# Substitutions in a nanobody against a BON domain-containing protein

Target, a BON domain-containing protein from Pseudomonadota: MVHDGDASNTGINKRDRDDNTLTPMDQMNNPADLKITQEIRQALMKDEFSMDAKNIKVITRNGAVTLRGPVKTAAERESISALVKAMPGIKSIDNQLQVK

Starting nanobody (VHH): QLQLVESGGGLVQAGGSLRLSCTASGFTLGMGWFRQGPGKEREFVASITLAIGKINYADSVKGRFTISRDNAKNTLYLQMNSLKSEDTAVYYCAARPTPSGRGPTSELYFDYWGKGTRVTVSS

The two are predicted to dock like this:
Amino acid sequence: MVHDGDASNTGINKRDRDDNTLTPMDQMNNPADLKITQEIRQALMKDEFSMDAKNIKVITRNGAVTLRGPVKTAAERESISALVKAMPGIKSIDNQLQVK
Amino acid sequence: QLQLVESGGGLVQAGGSLRLSCTASGFTLGMGWFRQGPGKEREFVASITLAIGKINYADSVKGRFTISRDNAKNTLYLQMNSLKSEDTAVYYCAARPTPSGRGPTSELYFDYWGKGTRVTVSS
Repeated sequence: MVHDGDASNTGINKRDRDDNTLTPMDQMNNPADLKITQEIRQALMKDEFSMDAKNIKVITRNGAVTLRGPVKTAAERESISALVKAMPGIKSIDNQLQVK
Repeated sequence: QLQLVESGGGLVQAGGSLRLSCTASGFTLGMGWFRQGPGKEREFVASITLAIGKINYADSVKGRFTISRDNAKNTLYLQMNSLKSEDTAVYYCAARPTPSGRGPTSELYFDYWGKGTRVTVSS
């Protein structure tokens, strides 16, 4: 059962139509998207990236990647976008990362 | 394929300065300079990571060389001051477009290499 975000729903909230809002359920139903998300998270764990970058939210839906959270520098924000853009299967990137 | 083009090499007197440049044709996450002197193994000089700007220098160049990068021009620089005859070498630009489990001072960290630019330091 998929419901709107009203308070009567248990366990599942239906969200307003918003291209920037994704759920874990959407991601889990597409193995290619899960692989993309996992590869991004593995890459961000390397020493080239800050501790902040290691904790950003990464959501992939049908090859469209949304990135949210703080990063250390503008160069880091752009480096993450470039890394993701180079991955196989990427259709688009919504870079919502904010430089602290 | 990522391409790297070095420039700025030449003949310079000991105590002098020279700035090397390396322009990359695409995104890089780590870049660095290596050098190979006459009859020597290629050795690490300096590296920089793009995202957080982590910099490493070989001990032999610390305090004399400065690595930097212009992100808008996709260009890596090596400012070499107080040059010595031992700095005579072919200098190679190296780059890595993706994250690695290896440290950015190892040749094995870098996937792409330029053809090199010659620096000769005369006494």

The site on the target comprised two loop segments, K46–S50 and K72–T73, and helical residues A43, A75, E76, S79, A82 and L83. The binder approached it with all three complementarity-determining regions (CDRs). Numbering is sequential along each chain and follows no antibody scheme.

All structures were computed, and every binding outcome is a prediction drawn from them, not a measurement. Each round compared one substitution with the best design so far, called the reference.

## Round 1: P99→N

Binder P99, in CDR3, lay against target A43, K46, F49 and L83. When P99→N was evaluated, the result was a far looser predicted binder than the reference, which was retained. No reliable pose emerged. A polar amide probably suited this largely nonpolar patch poorly.

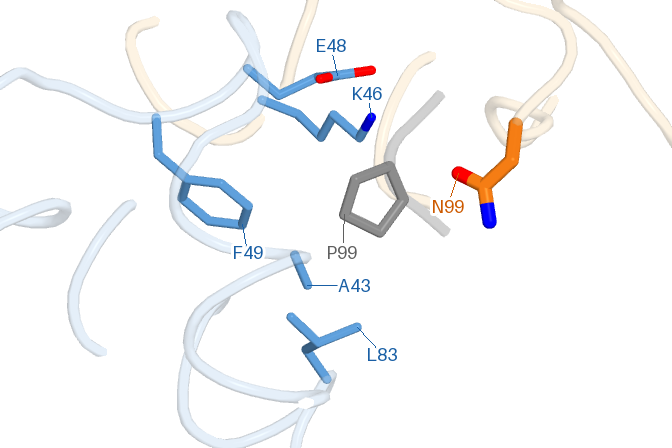
P99→N laid onto the reference pose, with the old side chain gray, the new one orange and target A43, K46, E48, F49 and L83 blue. Here and below, any dashes link polar atoms that lie close in one sampled model; a bond that most other predictions lack is treated as absent in the text.

## Round 2: P104→R

Binder P104, also in CDR3, had no consistent contact with the target. For P104→R, the predicted outcome was a gain of affinity, and the variant became the reference. R104 formed a salt bridge with target D47, suggesting that a long, positive side chain could reach a carboxylate that proline could not.

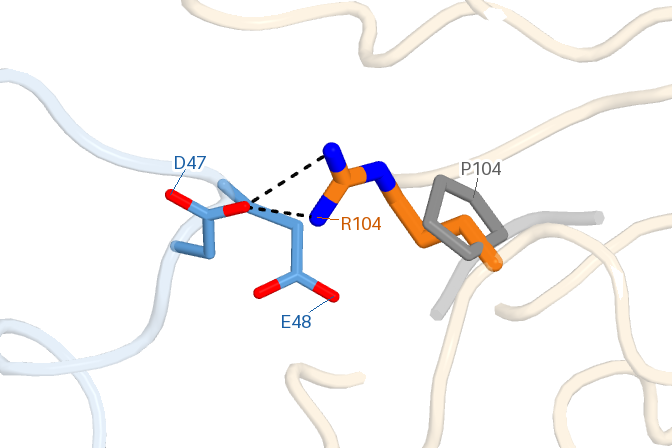
P104→R with target D47 and E48.

## Round 3: K54→R

Binder K54, in CDR2, also formed a salt bridge with target D47. Changing it to arginine made essentially no difference to predicted binding, so lysine stayed. R54 hydrogen-bonded to the D47 backbone instead, perhaps trading one polar interaction for another of similar value.

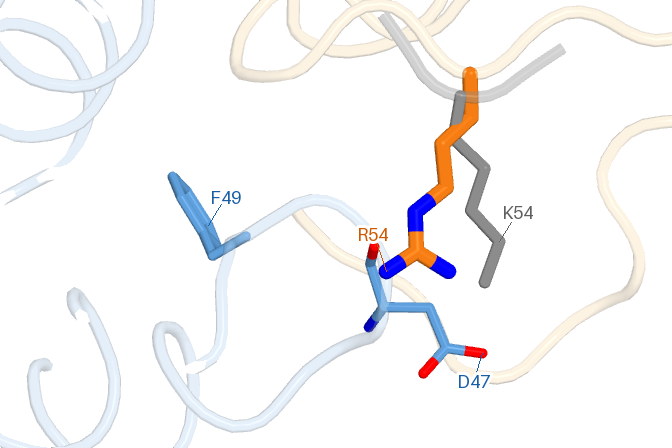
K54→R with target D47 and F49.

## Round 4: I52→K

Binder I52, in CDR2, rested on target E48, F49 and S50. Placed in the reference, I52→K shifted modelled binding very unfavorably and was dropped. The variant could not be positioned with confidence. Despite the acidic residues nearby, a positive charge apparently could not replace isoleucine's branched, nonpolar surface.

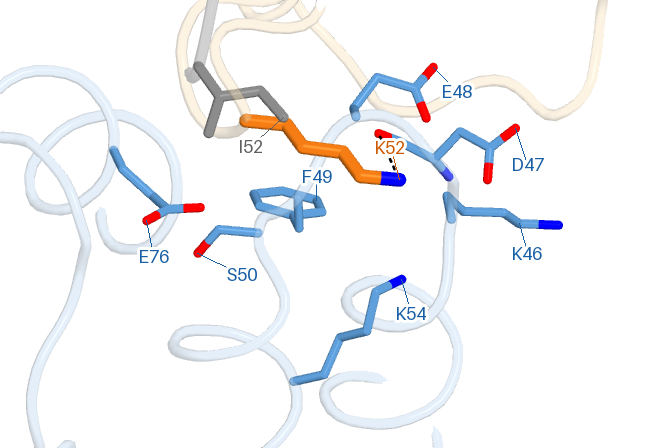
I52→K with target residues including D47, E48, F49, S50 and E76.

## Round 5: P99→S

Serine replaced binder P99, which contacted target A43, K46, F49 and L83. This variant was predicted to bind much worse and was set aside. Its pose was uncertain. Small and polar, serine presumably supplied neither the packing nor the backbone restraint of the proline ring.

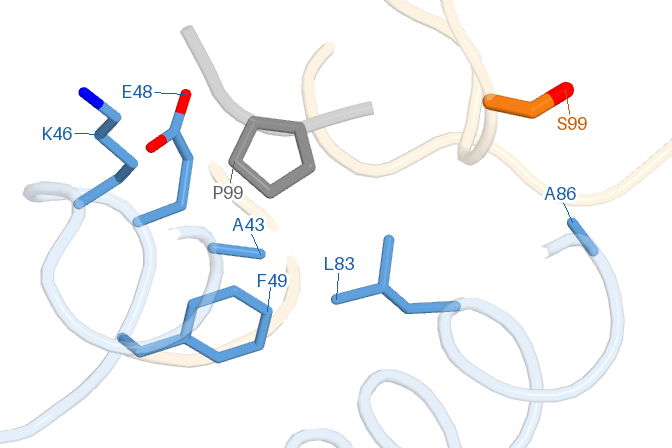
P99→S laid onto the reference pose, with target residues including A43, K46, F49 and L83.

## Round 6: P99→W

Tryptophan took the place of binder P99 against the same target patch. The model indicated severely impaired binding, and proline was retained. No dependable pose was obtained. With the asparagine and serine results, this suggested that proline's compact, rigid shape mattered beyond its hydrophobicity.

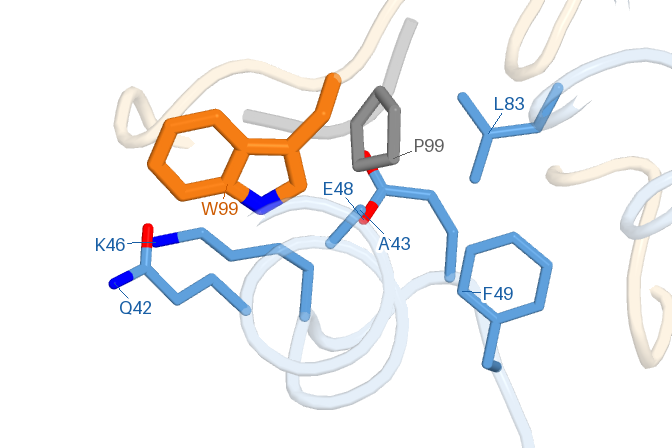
P99→W laid onto the reference pose, with target residues including Q42, A43, K46, F49 and L83.

## Round 7: S100→Q

Binder S100, in CDR3, hydrogen-bonded through its backbone to target E48. Evaluation of S100→Q gave a much weaker predicted binder, which was not kept. The complex had no convincing arrangement. Glutamine has the same backbone atoms, so the old bond alone did not explain the loss; the longer side chain may have crowded the loop.

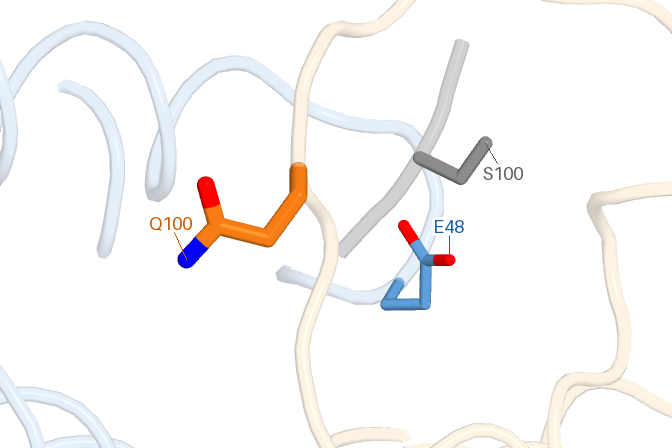
S100→Q laid onto the reference pose, with target E48.

## Round 8: G101→P

Binder G101, in CDR3, only grazed target K46. The predicted outcome of G101→P was a large loss of affinity, and the reference stood. The model found no trustworthy pose. Proline restricts backbone angles and lacks an amide hydrogen, so it may have distorted the loop carrying binder P99 and S100.

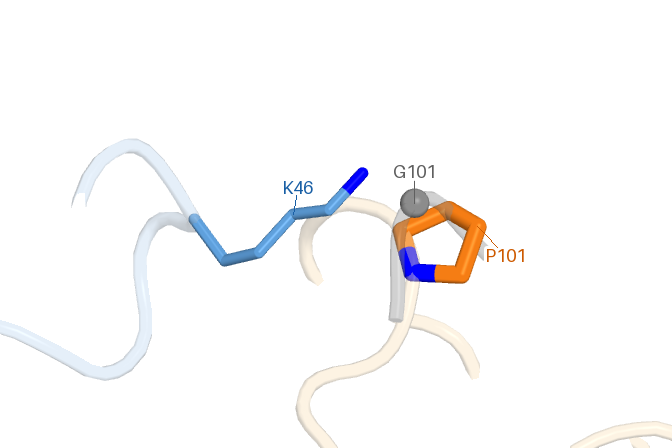
G101→P with target K46.

## Round 9: A51→K

Binder A51, in CDR2, nestled against target F49 and E76, and its backbone hydrogen-bonded to target T73 and the E76 backbone. The change to lysine brought a steep decline in predicted binding and was discarded. The binder's placement became uncertain. With the two backbones so close, there was probably little room for a long side chain.

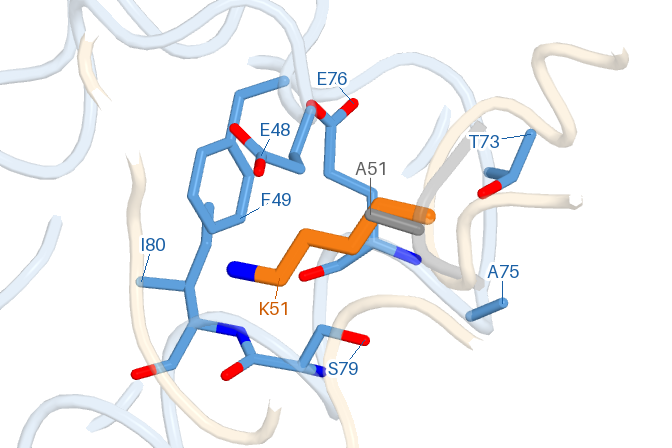
A51→K laid onto the reference pose, with target residues including F49, T73, E76 and S79.

## Round 10: G103→S

Binder G103, in CDR3, made no persistent contact with the target. Introducing G103→S shifted predicted binding favorably, and it joined P104→R in the reference. S103 had no lasting target partner either, so the contacts did not explain the gain. Reduced loop flexibility was one possibility.

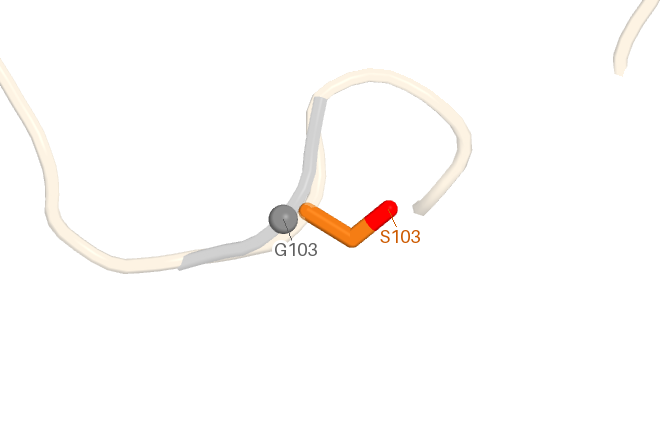
G103→S, with no target residue near enough to be drawn.

## Round 11: I52→Y

In this reference, binder I52 touched target K72 and E76 as well as E48, F49 and S50. The I52→Y variant was expected to bind far worse and was not carried forward. It lacked a reliable pose. The large, flat ring may have been unable to fit where isoleucine sat.

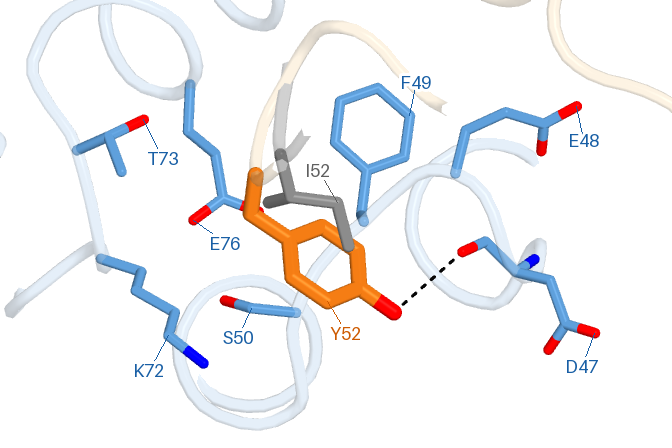
I52→Y with target residues including E48, F49, S50, K72 and E76.

## Round 12: G101→S

Serine replaced binder G101, which lightly brushed target K46. The model indicated improved binding, and G101→S entered the reference. Contact with K46 remained marginal and offered no explanation. Serine may have steadied a backbone shape that proline could not adopt.

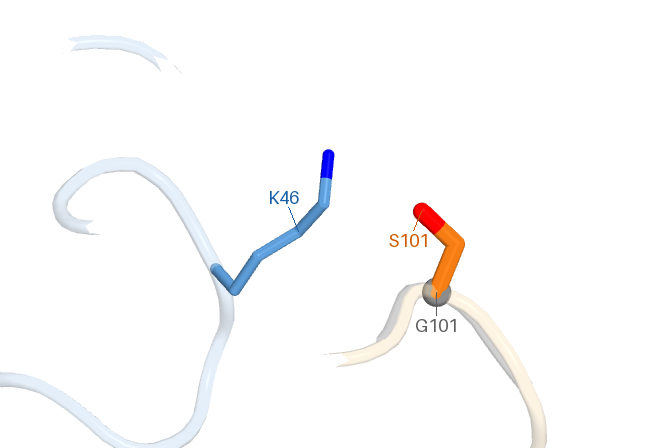
G101→S with target K46.

## Round 13: A51→Y

Binder A51 still sat against target F49 and E76, with backbone hydrogen bonds to T73 and E76. On evaluation, A51→Y yielded a far looser predicted binder, so alanine stayed. No pose could be assigned confidently. Since tyrosine and lysine differ so much chemically, their bulk was the likeliest common cause.

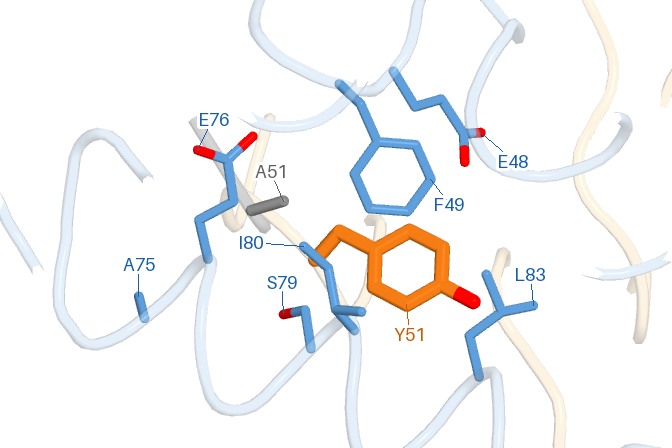
A51→Y with target residues including F49, E76, S79 and I80.

## Round 14: I52→N

Binder I52 leaned on target E48, F49, S50, K72 and E76. For I52→N, the prediction was a large loss of affinity, and the reference was unchanged. The binding geometry was unresolved. Asparagine is close to isoleucine in size, which suggested that nonpolar character was needed as well as fit.

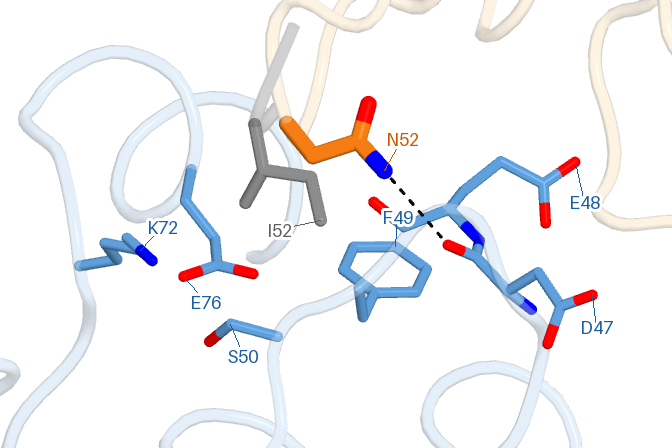
I52→N with target D47, E48, F49, S50, K72 and E76.

## Round 15: G30→S

Binder G30, in CDR1, had no regular partner on the target. Changing it to serine improved predicted binding, and the substitution was adopted. S30 just reached target E48, while binder A51 lost its backbone hydrogen bond with target E76 and binder I52 lost its packing there. These changes did not readily explain the gain, although the loops may have settled differently.

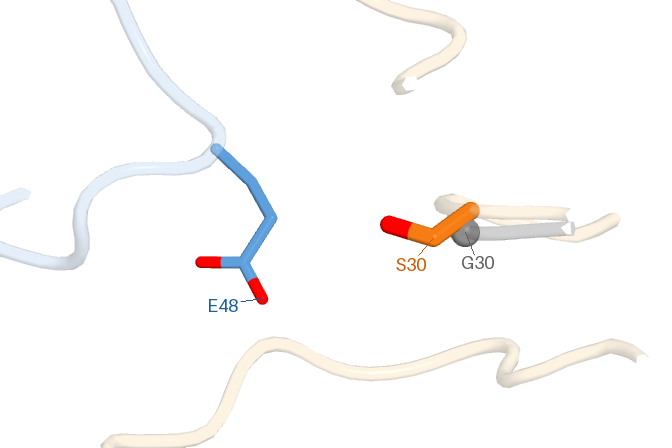
G30→S with target E48.

## Round 16: R104→Y

Binder R104 lay against target D47 and formed a salt bridge with it. Placed in the reference, R104→Y shifted computed binding sharply for the worse and was dropped. Y104 contacted target D47 and E48 and hydrogen-bonded to their backbones, but these neutral interactions apparently could not make up for the lost charge pair.

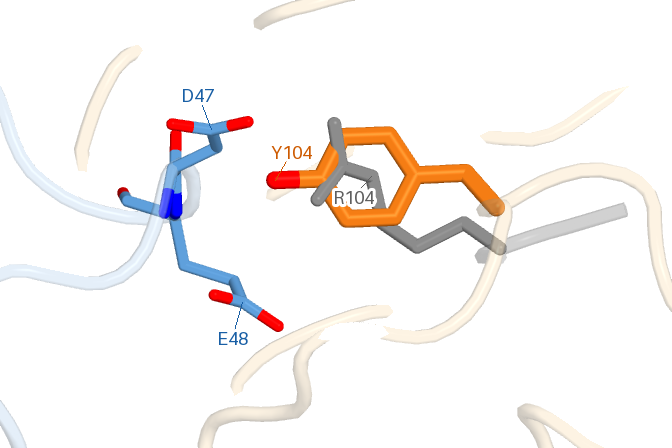
R104→Y with target D47 and E48.

## Round 17: R104→N

Asparagine replaced binder R104, a salt-bridge partner of target D47. This variant was predicted to bind much worse, and arginine was retained. N104 held no steady contact with the target, and the binder's pose moved. Asparagine probably lacked both the reach and the charge to engage D47.

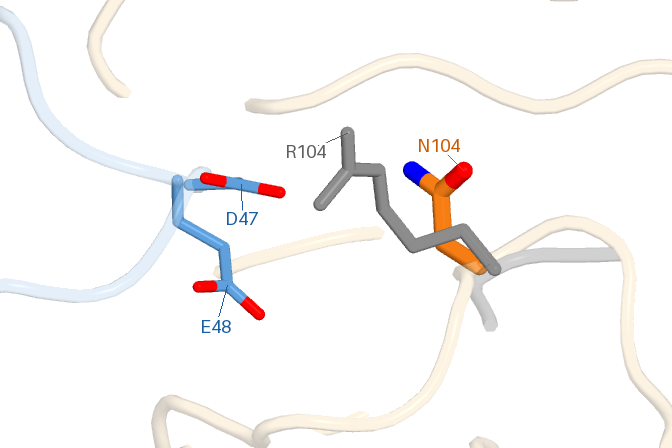
R104→N with target D47 and E48.

## Round 18: I52→Q

Binder I52 now contacted target E48, F49, S50 and K72. For I52→Q, the model indicated greatly impaired binding, and the reference stood. Q52 still lay against E48, F49 and S50 and added hydrogen bonds to the backbones of target D47, E48 and F49, but lost K72. Those bonds may not have repaid the cost of removing a polar amide from water.

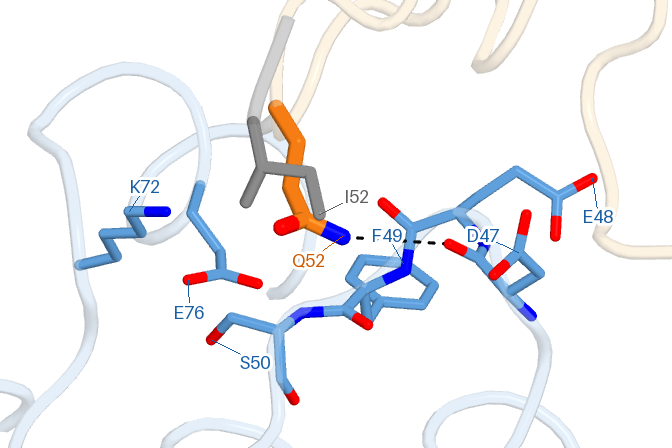
I52→Q with target D47, E48, F49, S50, K72 and E76.

## Final design: G30→S/G101→S/G103→S/P104→R

The highest-ranked design in the series carried G30→S/G101→S/G103→S/P104→R. It was predicted to bind far better than the starting nanobody, and its interface was modelled with confidence.

Final sequence: QLQLVESGGGLVQAGGSLRLSCTASGFTLSMGWFRQGPGKEREFVASITLAIGKINYADSVKGRFTISRDNAKNTLYLQMNSLKSEDTAVYYCAARPTPSSRSRTSELYFDYWGKGTRVTVSS

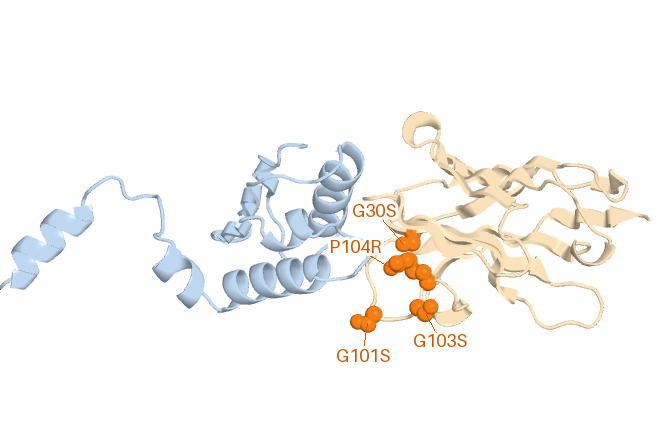
The final complex, with the target pale blue, the binder pale orange and the side chains that differ from the start as orange spheres.

## What the predictions favored

The predictions favored close nonpolar packing around target F49, supplied by binder L29, A51, I52 and P99. The preferred side chains were a small alanine at 51, a branched isoleucine at 52 and a rigid proline at 99. Binder F27 extended this surface to target S79 and A82, although neither it nor L29 was varied.

At target D47, the models favored positive charge on the binder: arginine at 104, and lysine or arginine at 54. Target E48 was engaged by packing from binder T49 and by hydrogen bonds from binder Y109 and the S100 backbone. Serine was preferred to glycine at binder positions 30, 101 and 103, despite little or no direct contact.

The predictions argued against bulk at binder position 51, against polar, charged or large aromatic side chains at 52, and against replacing P99. They also disfavored glutamine at 100, proline at 101 and the neutral residues tried at 104. At both 52 and 104, additional modelled hydrogen bonds did not compensate for giving up nonpolar fit or complementary charge.